# Shaping a nanobody against a glutaredoxin domain-containing protein

The starting design is a 126-residue nanobody modelled against a glutaredoxin domain-containing protein. All structures and binding effects here are computed estimates, not measurements.

Target: MKKVTIYALSTCLWCKKSKKYFEGKKIPFEAVDYDKQDDARQEEMMEEMRGAGCTGSFPFIKIGGACVQGYDPAEFEKLLGEK

Starting nanobody: DVQLVESGGGLVQAGGSLRLSCAASGFTSGYDSYYWGRQAPGKGREWVSGIRELDGRTAYASSVKGRFTISRDNAKNTLYLQMNNLKPEDTALYYCVKRTFTDDPDTHRIVVYDYWGQGTQVTVSS

Backbone model:
Amino acid sequence: MKKVTIYALSTCLWCKKSKKYFEGKKIPFEAVDYDKQDDARQEEMMEEMRGAGCTGSFPFIKIGGACVQGYDPAEFEKLLGEK
Amino acid sequence: DVQLVESGGGLVQAGGSLRLSCAASGFTSGYDSYYWGRQAPGKGREWVSGIRELDGRTAYASSVKGRFTISRDNAKNTLYLQMNNLKPEDTALYYCVKRTFTDDPDTHRIVVYDYWGQGTQVTVSS
Repeated sequence: MKKVTIYALSTCLWCKKSKKYFEGKKIPFEAVDYDKQDDARQEEMMEEMRGAGCTGSFPFIKIGGACVQGYDPAEFEKLLGEK
Repeated sequence: DVQLVESGGGLVQAGGSLRLSCAASGFTSGYDSYYWGRQAPGKGREWVSGIRELDGRTAYASSVKGRFTISRDNAKNTLYLQMNNLKPEDTALYYCVKRTFTDDPDTHRIVVYDYWGQGTQVTVSS
């Protein structure tokens, strides 16, 4: 079972849509709201996002070892279906 | 296009004070955040202090808290760092960064860009 992690902005439409996608599919995920973290944690998160082969954008979504930049249900389904 | 120019660095004795300025020009939005970073010789970059444009919230690295004060003059689009009780370990190239958050509806994401100044040197002698 692939792990799903979402770094989000709490007021971001695309982030909310992404959370609803995984909720609607009943796929467990861990979500962290970047804008609610202290500055040290925010910098740590940004370094992780940019070091994962994605650019710094929200939502940042990791599915297994791959990342997706933004709300992209087709890419979510593709990565969730890979073995 | 965003440009950032730092000034106010120099040589100062331990215990002294300096005020750094960062003049920003070009694109601006209401959601940006600004921070000061520093890089000592032979070391990696260290986040020092940040300020949010929207509500003016500030934060400080533990190594400078109580000694440094970040502020911003919105009318002049200028960021400041007041540095008091300086120590030799504060010696570094100080640079300002503007972090922007831009909605991109075509790719269904909020894109984050960082714009960097070239820095101003601060040297604290013992």

Numbering is sequential along each chain, without an antibody scheme. Residues belong to the binder unless marked as the target's.

CDR3 lies along the target's loops, where H108, I110 and V112 form backbone hydrogen bonds with target Y71, F58 and G56, respectively. F101 rests against target L9, Y34 and F58. R99 and D114 form salt bridges with target E43 and R50, while framework W47 and CDR2 A59 meet target D39. Each step alters the current lead, the best design so far.

## CDR3 and the surface around target W14

Step 1. Do G50D, D103E, P105T and Y113M improve predicted binding? G50 grazes target D39, D103 hydrogen-bonds to target W14, P105 brushes that ring, and Y113 has no steady partner.

Result: No, they are roughly neutral and are not kept. E103 preserves the hydrogen bond, suggesting a longer acid fits. D50 sits near the like-charged target D39 without evident net cost.

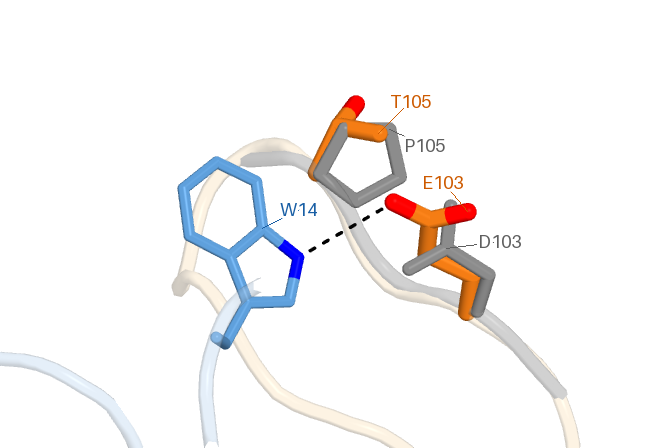
D103E and P105T beside target W14, with old side chains gray, new ones orange and target residues blue. Here and below, any dashes link polar atoms that lie close in one sampled model; the discussion ignores those that don't recur across predictions.

Step 2. What is the expected outcome of S33K, Y34Q, H108E and Y113T? Only H108 has steady contacts, lying against target W14 and Y71.

Result: Probably improved binding, and this becomes the current lead. K33 gains a salt bridge to target E43 and a hydrogen bond to target Q42, while E108 keeps the backbone pairing. Placing lysine beside an acidic helix plausibly helps, though no change is isolated.

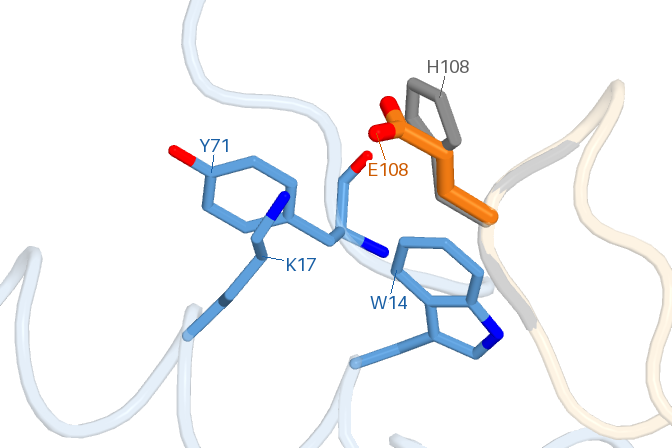
H108E with target W14, K17 and Y71.

Step 3. If we introduce G30S and D104N, does predicted binding go down? G30 has no lasting contact, and D104 only skims target W14.

Result: No, it holds steady, and the current lead stays. Neither residue gains a partner, and K33 loses its salt bridge without an apparent penalty.

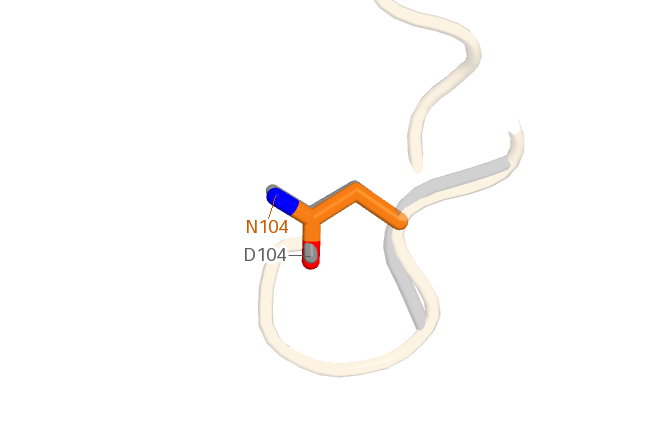
D104N, with no target residue close enough to draw.

Step 4. Does the R52H, F101N, I110A variant lose or gain predicted affinity? R52 bonds to target Q37 and D39. F101 and I110 together cover target L9, C12, W14, Y34 and F58.

Result: It loses a great deal. H52 still bonds to target D39 and A110 retains its backbone bond, but N101 and A110 give up nearly all the packing. Uncovering this hydrophobic patch is the likely cost.

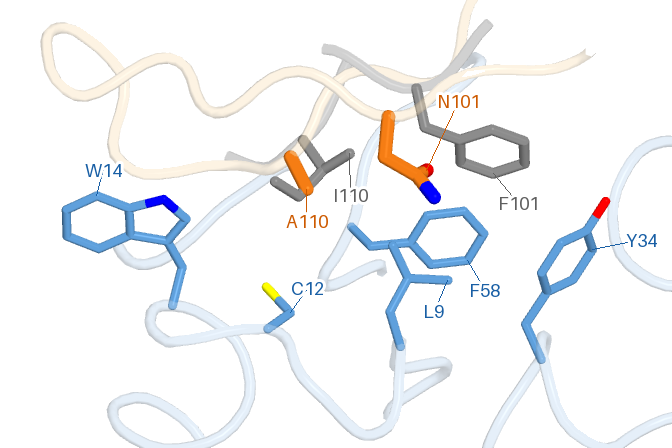
I110A and F101N with target L9, C12, W14, Y34 and F58.

Step 5. If the current lead acquires R99E, D104E, I110V and V111L, which way would binding move? R99 pairs with target E43, near target R50, and I110 contacts target L9, C12 and W14. D104 grazes target W14, and V111 target G56 and S57.

Result: Sharply downward, the prediction says. No reliable complex emerges, so explanations are tentative, but E99 might repel target E43.

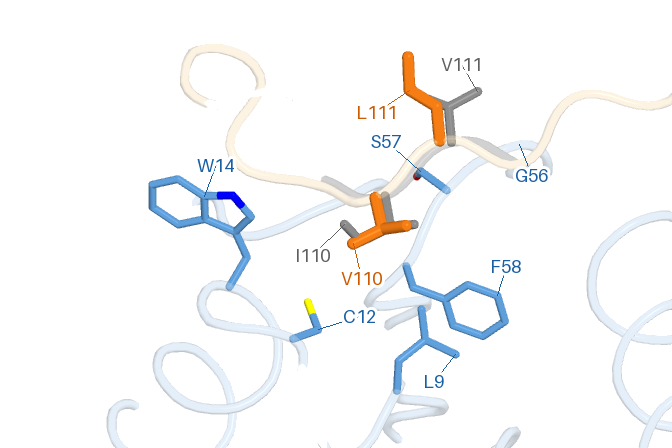
I110V and V111L with target L9, C12, W14 and G56 to F58.

## CDR1, CDR2 and the flanks of CDR3

Step 6. Do G30S, L54A and R57S improve predicted binding? None of the original residues touches the target consistently.

Result: Yes, and all three are carried forward. The replacements make no steady contacts either, but Y31 now meets target L9 and bonds to the backbone of target T11. The effect may be indirect, through the way the loops settle.

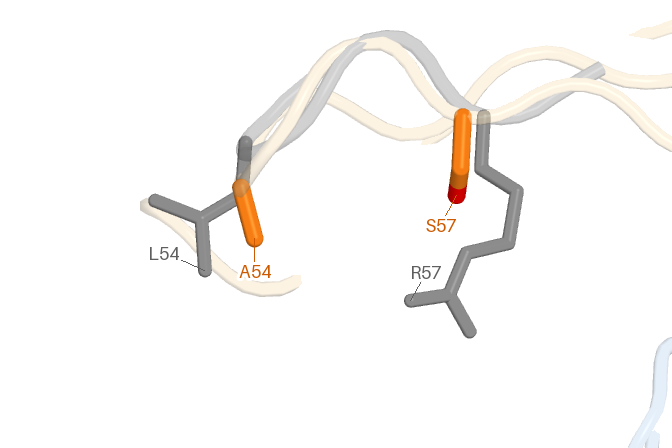
R57S and L54A, with no target residue close enough to draw.

Step 7. What binding outcome is expected from Y31K, Y35N, P105W and R109F? Y31 engages target L9, T11 and D35, and Y35 brushes target E43. P105 rests on target W14, and R109 on target S57.

Result: Probably much weaker binding. The nanobody cannot be placed with confidence. Losing the tyrosine at 31 or crowding CDR3 with large rings could each contribute.

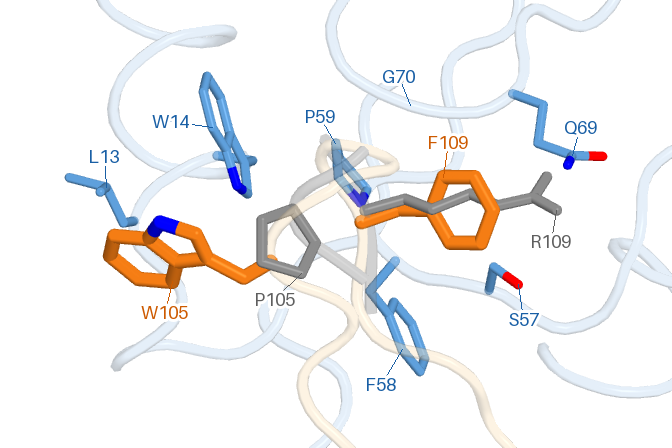
R109F and P105W near target L13, W14, S57 and Q69.

Step 8. With R52W, D104V and R109E, does predicted binding go down? R52 pairs with target D39 and bonds to the backbone of target D35 and Q37. D104 skims target W14, and R109 lies against target S57.

Result: Yes, it drops steeply, leaving no dependable pose to inspect. Tryptophan cannot replace the salt bridge of R52, which is one possible cause.

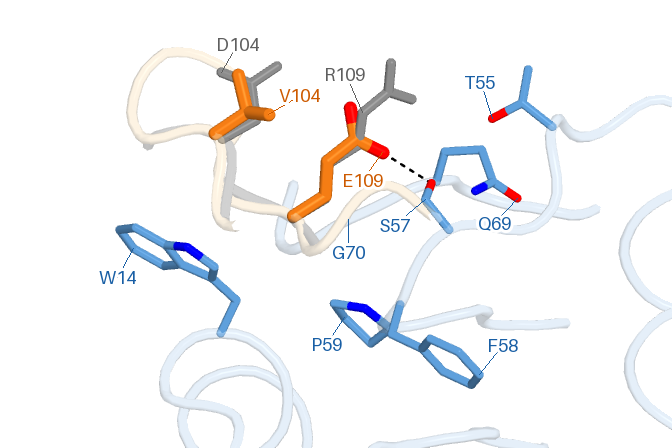
R109E and D104V near target W14, T55, S57 and Q69.

Step 9. Does the Y31L, Y35H, V112I variant lose or gain predicted affinity? Y31 bonds to target T11, Y35 grazes target E43, and V112 nestles among target M46, G56 and F58.

Result: It loses affinity in the model. I112 keeps that packing and H35 stays peripheral, but L31 has no steady contact. The missing ring and hydroxyl seem the likeliest cause.

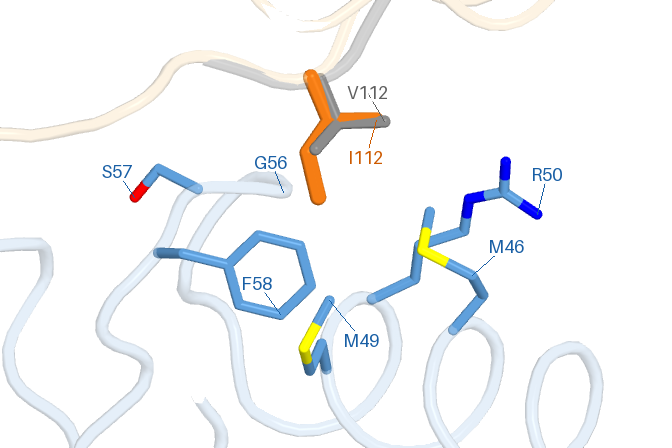
V112I among target M46, M49, R50 and G56 to F58.

Step 10. Suppose the current lead acquires P105F, R109K, I110A and V112Y: where would binding move? P105 touches target W14, and R109 target S57. I110 and V112 span a surface including target L9, C12, M46 and F58.

Result: Far downward, by prediction. F105 adds contact with target L13, but A110 loses target L9, Y112 loses target M46 and F58, and Y31 loses its hydrogen bonds. Alanine may be too small and tyrosine too large for these sites.

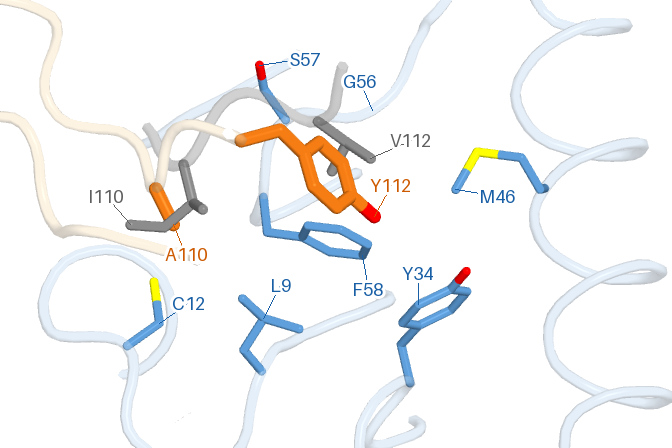
I110A and V112Y with target L9, C12, M46, G56 and F58.

Step 11. Do K33G and R109G improve predicted binding? K33 bridges to target D39 and E43 and bonds to target Q42. R109 leans on target S57.

Result: No, they make it much worse. G33 contacts nothing steadily, and G109 only grazes the target. Lost charge pairing and more flexible loops are both plausible causes.

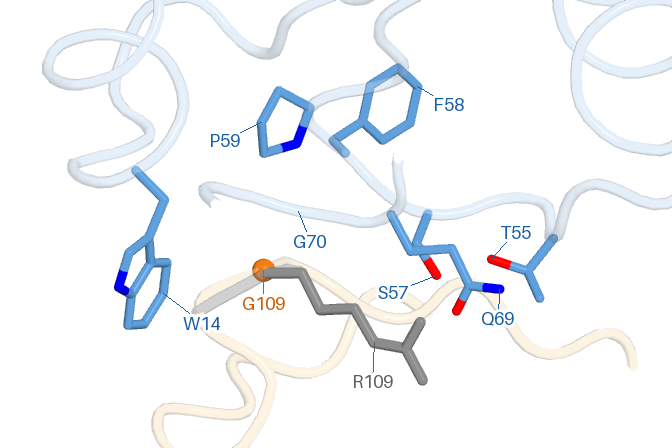
R109G near target W14, S57, F58 and P59.

## The rim and the contacts with the target's helices

Step 12. What is the expected outcome of E53A and D104N? E53 has no regular partner, and D104 lightly touches target W14.

Result: Probably improved binding, and both enter the current lead. Neither gains a contact, so contacts do not explain it. D104N is part of a neutral pair in step 3, which hints at E53A, although the background differs.

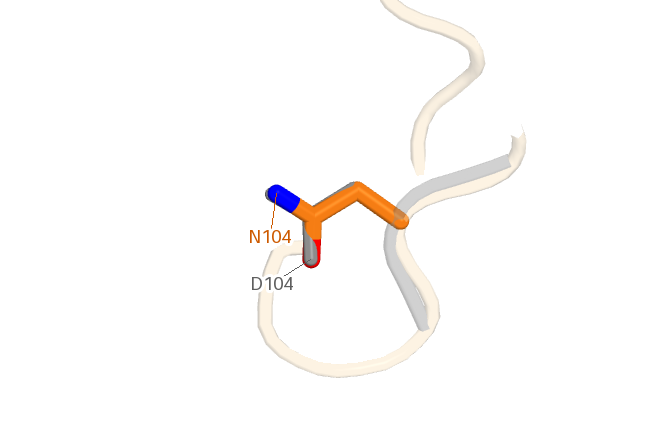
D104N, with no target residue near enough to show.

Step 13. If we introduce R52H and R109Q, does predicted binding fall? R52 bonds to target D35, Q37 and D39, while R109 contacts target S57.

Result: No, it stays about level, and neither is kept. H52 hydrogen-bonds to target D39, and Q109 to target S57. Neither arginine appears essential, which points to F101N and I110A as the trouble in step 4.

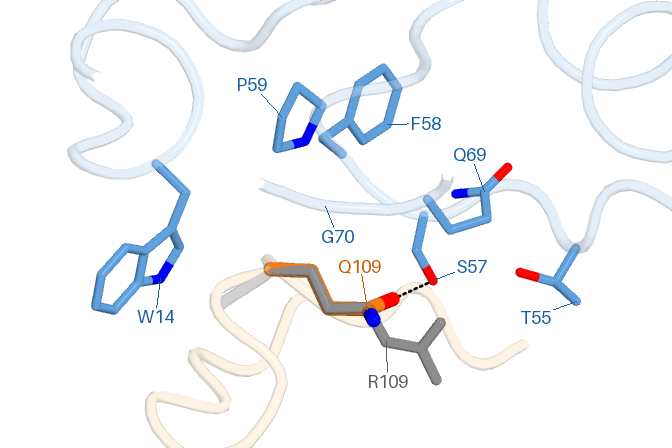
R109Q near target T55, S57, F58 and Q69.

Step 14. Does the Y31S, P105N variant lose or gain predicted affinity? Y31 lies against target L9 and D35 and bonds to target T11 and C12. P105 meets target W14.

Result: It loses heavily. N105 still meets target W14, but S31 has no steady partner, and E108 loses a salt bridge to target K17. Serine is probably too short to stand in for tyrosine, though removing proline may also loosen CDR3.

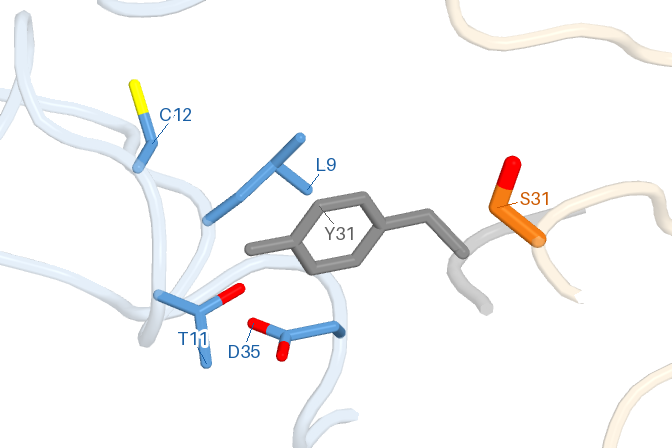
Y31S with target L9, T11, C12 and D35.

Step 15. Given Y31H, K33S, R52Y and D114W, which way would binding move? Y31 holds the loop around target T11, K33 and R52 share target D39, and D114 pairs with target R50.

Result: Far downward, most likely. The prediction settles on no trustworthy arrangement. Removing several charge pairs along with Y31 is a reasonable explanation.

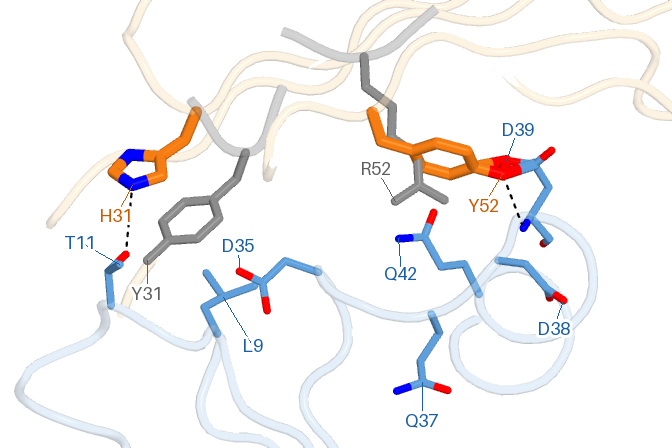
R52Y and Y31H near target L9, T11, D35, Q37 and D39.

Step 16. Do F101I and D114E improve predicted binding? F101 sits against target L9, Y34 and F58, and D114 bridges to target R50.

Result: No, they make it far worse. E114 preserves the salt bridge, whereas I101 retains only target Y34, and Y31, R52 and D103 lose hydrogen bonds. This suggests that the patch needs the broad aromatic ring.

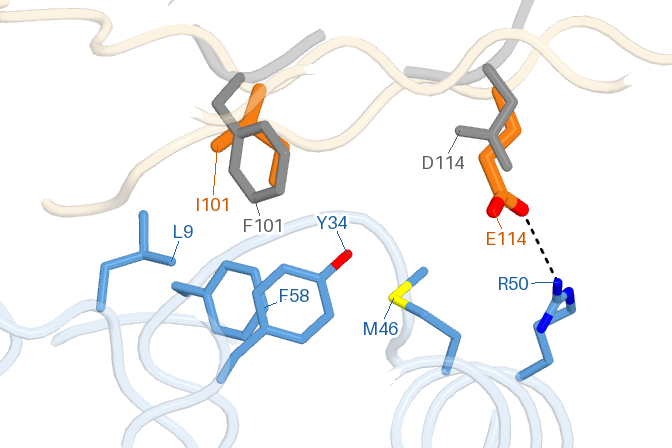
F101I and D114E with target L9, Y34, M46, R50 and F58.

## The whole interface

The best design is the lead from step 12, carrying G30S, S33K, Y34Q, E53A, L54A, R57S, D104N, H108E and Y113T. It is predicted to bind far better than the start, with a confidently modelled interface.

Final nanobody: DVQLVESGGGLVQAGGSLRLSCAASGFTSSYDKQYWGRQAPGKGREWVSGIRAADGSTAYASSVKGRFTISRDNAKNTLYLQMNNLKPEDTALYYCVKRTFTDNPDTERIVVTDYWGQGTQVTVSS

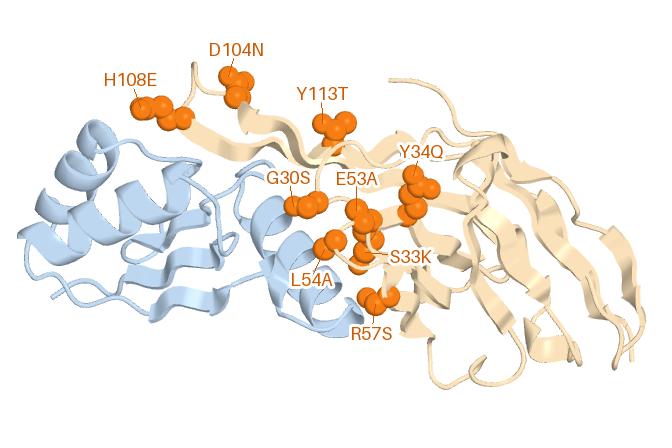
The final complex, with the target pale blue, the binder pale orange and side chains that differ from the start as orange spheres.

The predictions favor a close hydrophobic fit over target L9, C12, Y34, M46 and F58: an aromatic ring at binder position 101 and branched aliphatic side chains at 110 and 112. Backbone bonds from 108, 110 and 112 align CDR3. Beside it, tyrosine at 31 supplies both packing and hydrogen bonds around target T11.

Around that core, they favor complementary charges, with K33 and R99 facing the target's acidic D39 and E43 surface, an acid at 114 facing target R50, and E108 facing target K17. Positions 52 and 109 appear to tolerate histidine and glutamine, respectively. Smaller, uncharged CDR2 residues at 53, 54 and 57 accompany predicted gains despite making no steady contact.

The modelled outcomes argue against replacing Y31 or F101, shrinking I110, putting a large ring at 52 or 112, reversing the charge at 99, or placing glycines at 33 and 109. Each of these cautions is inferred from changes made in combination.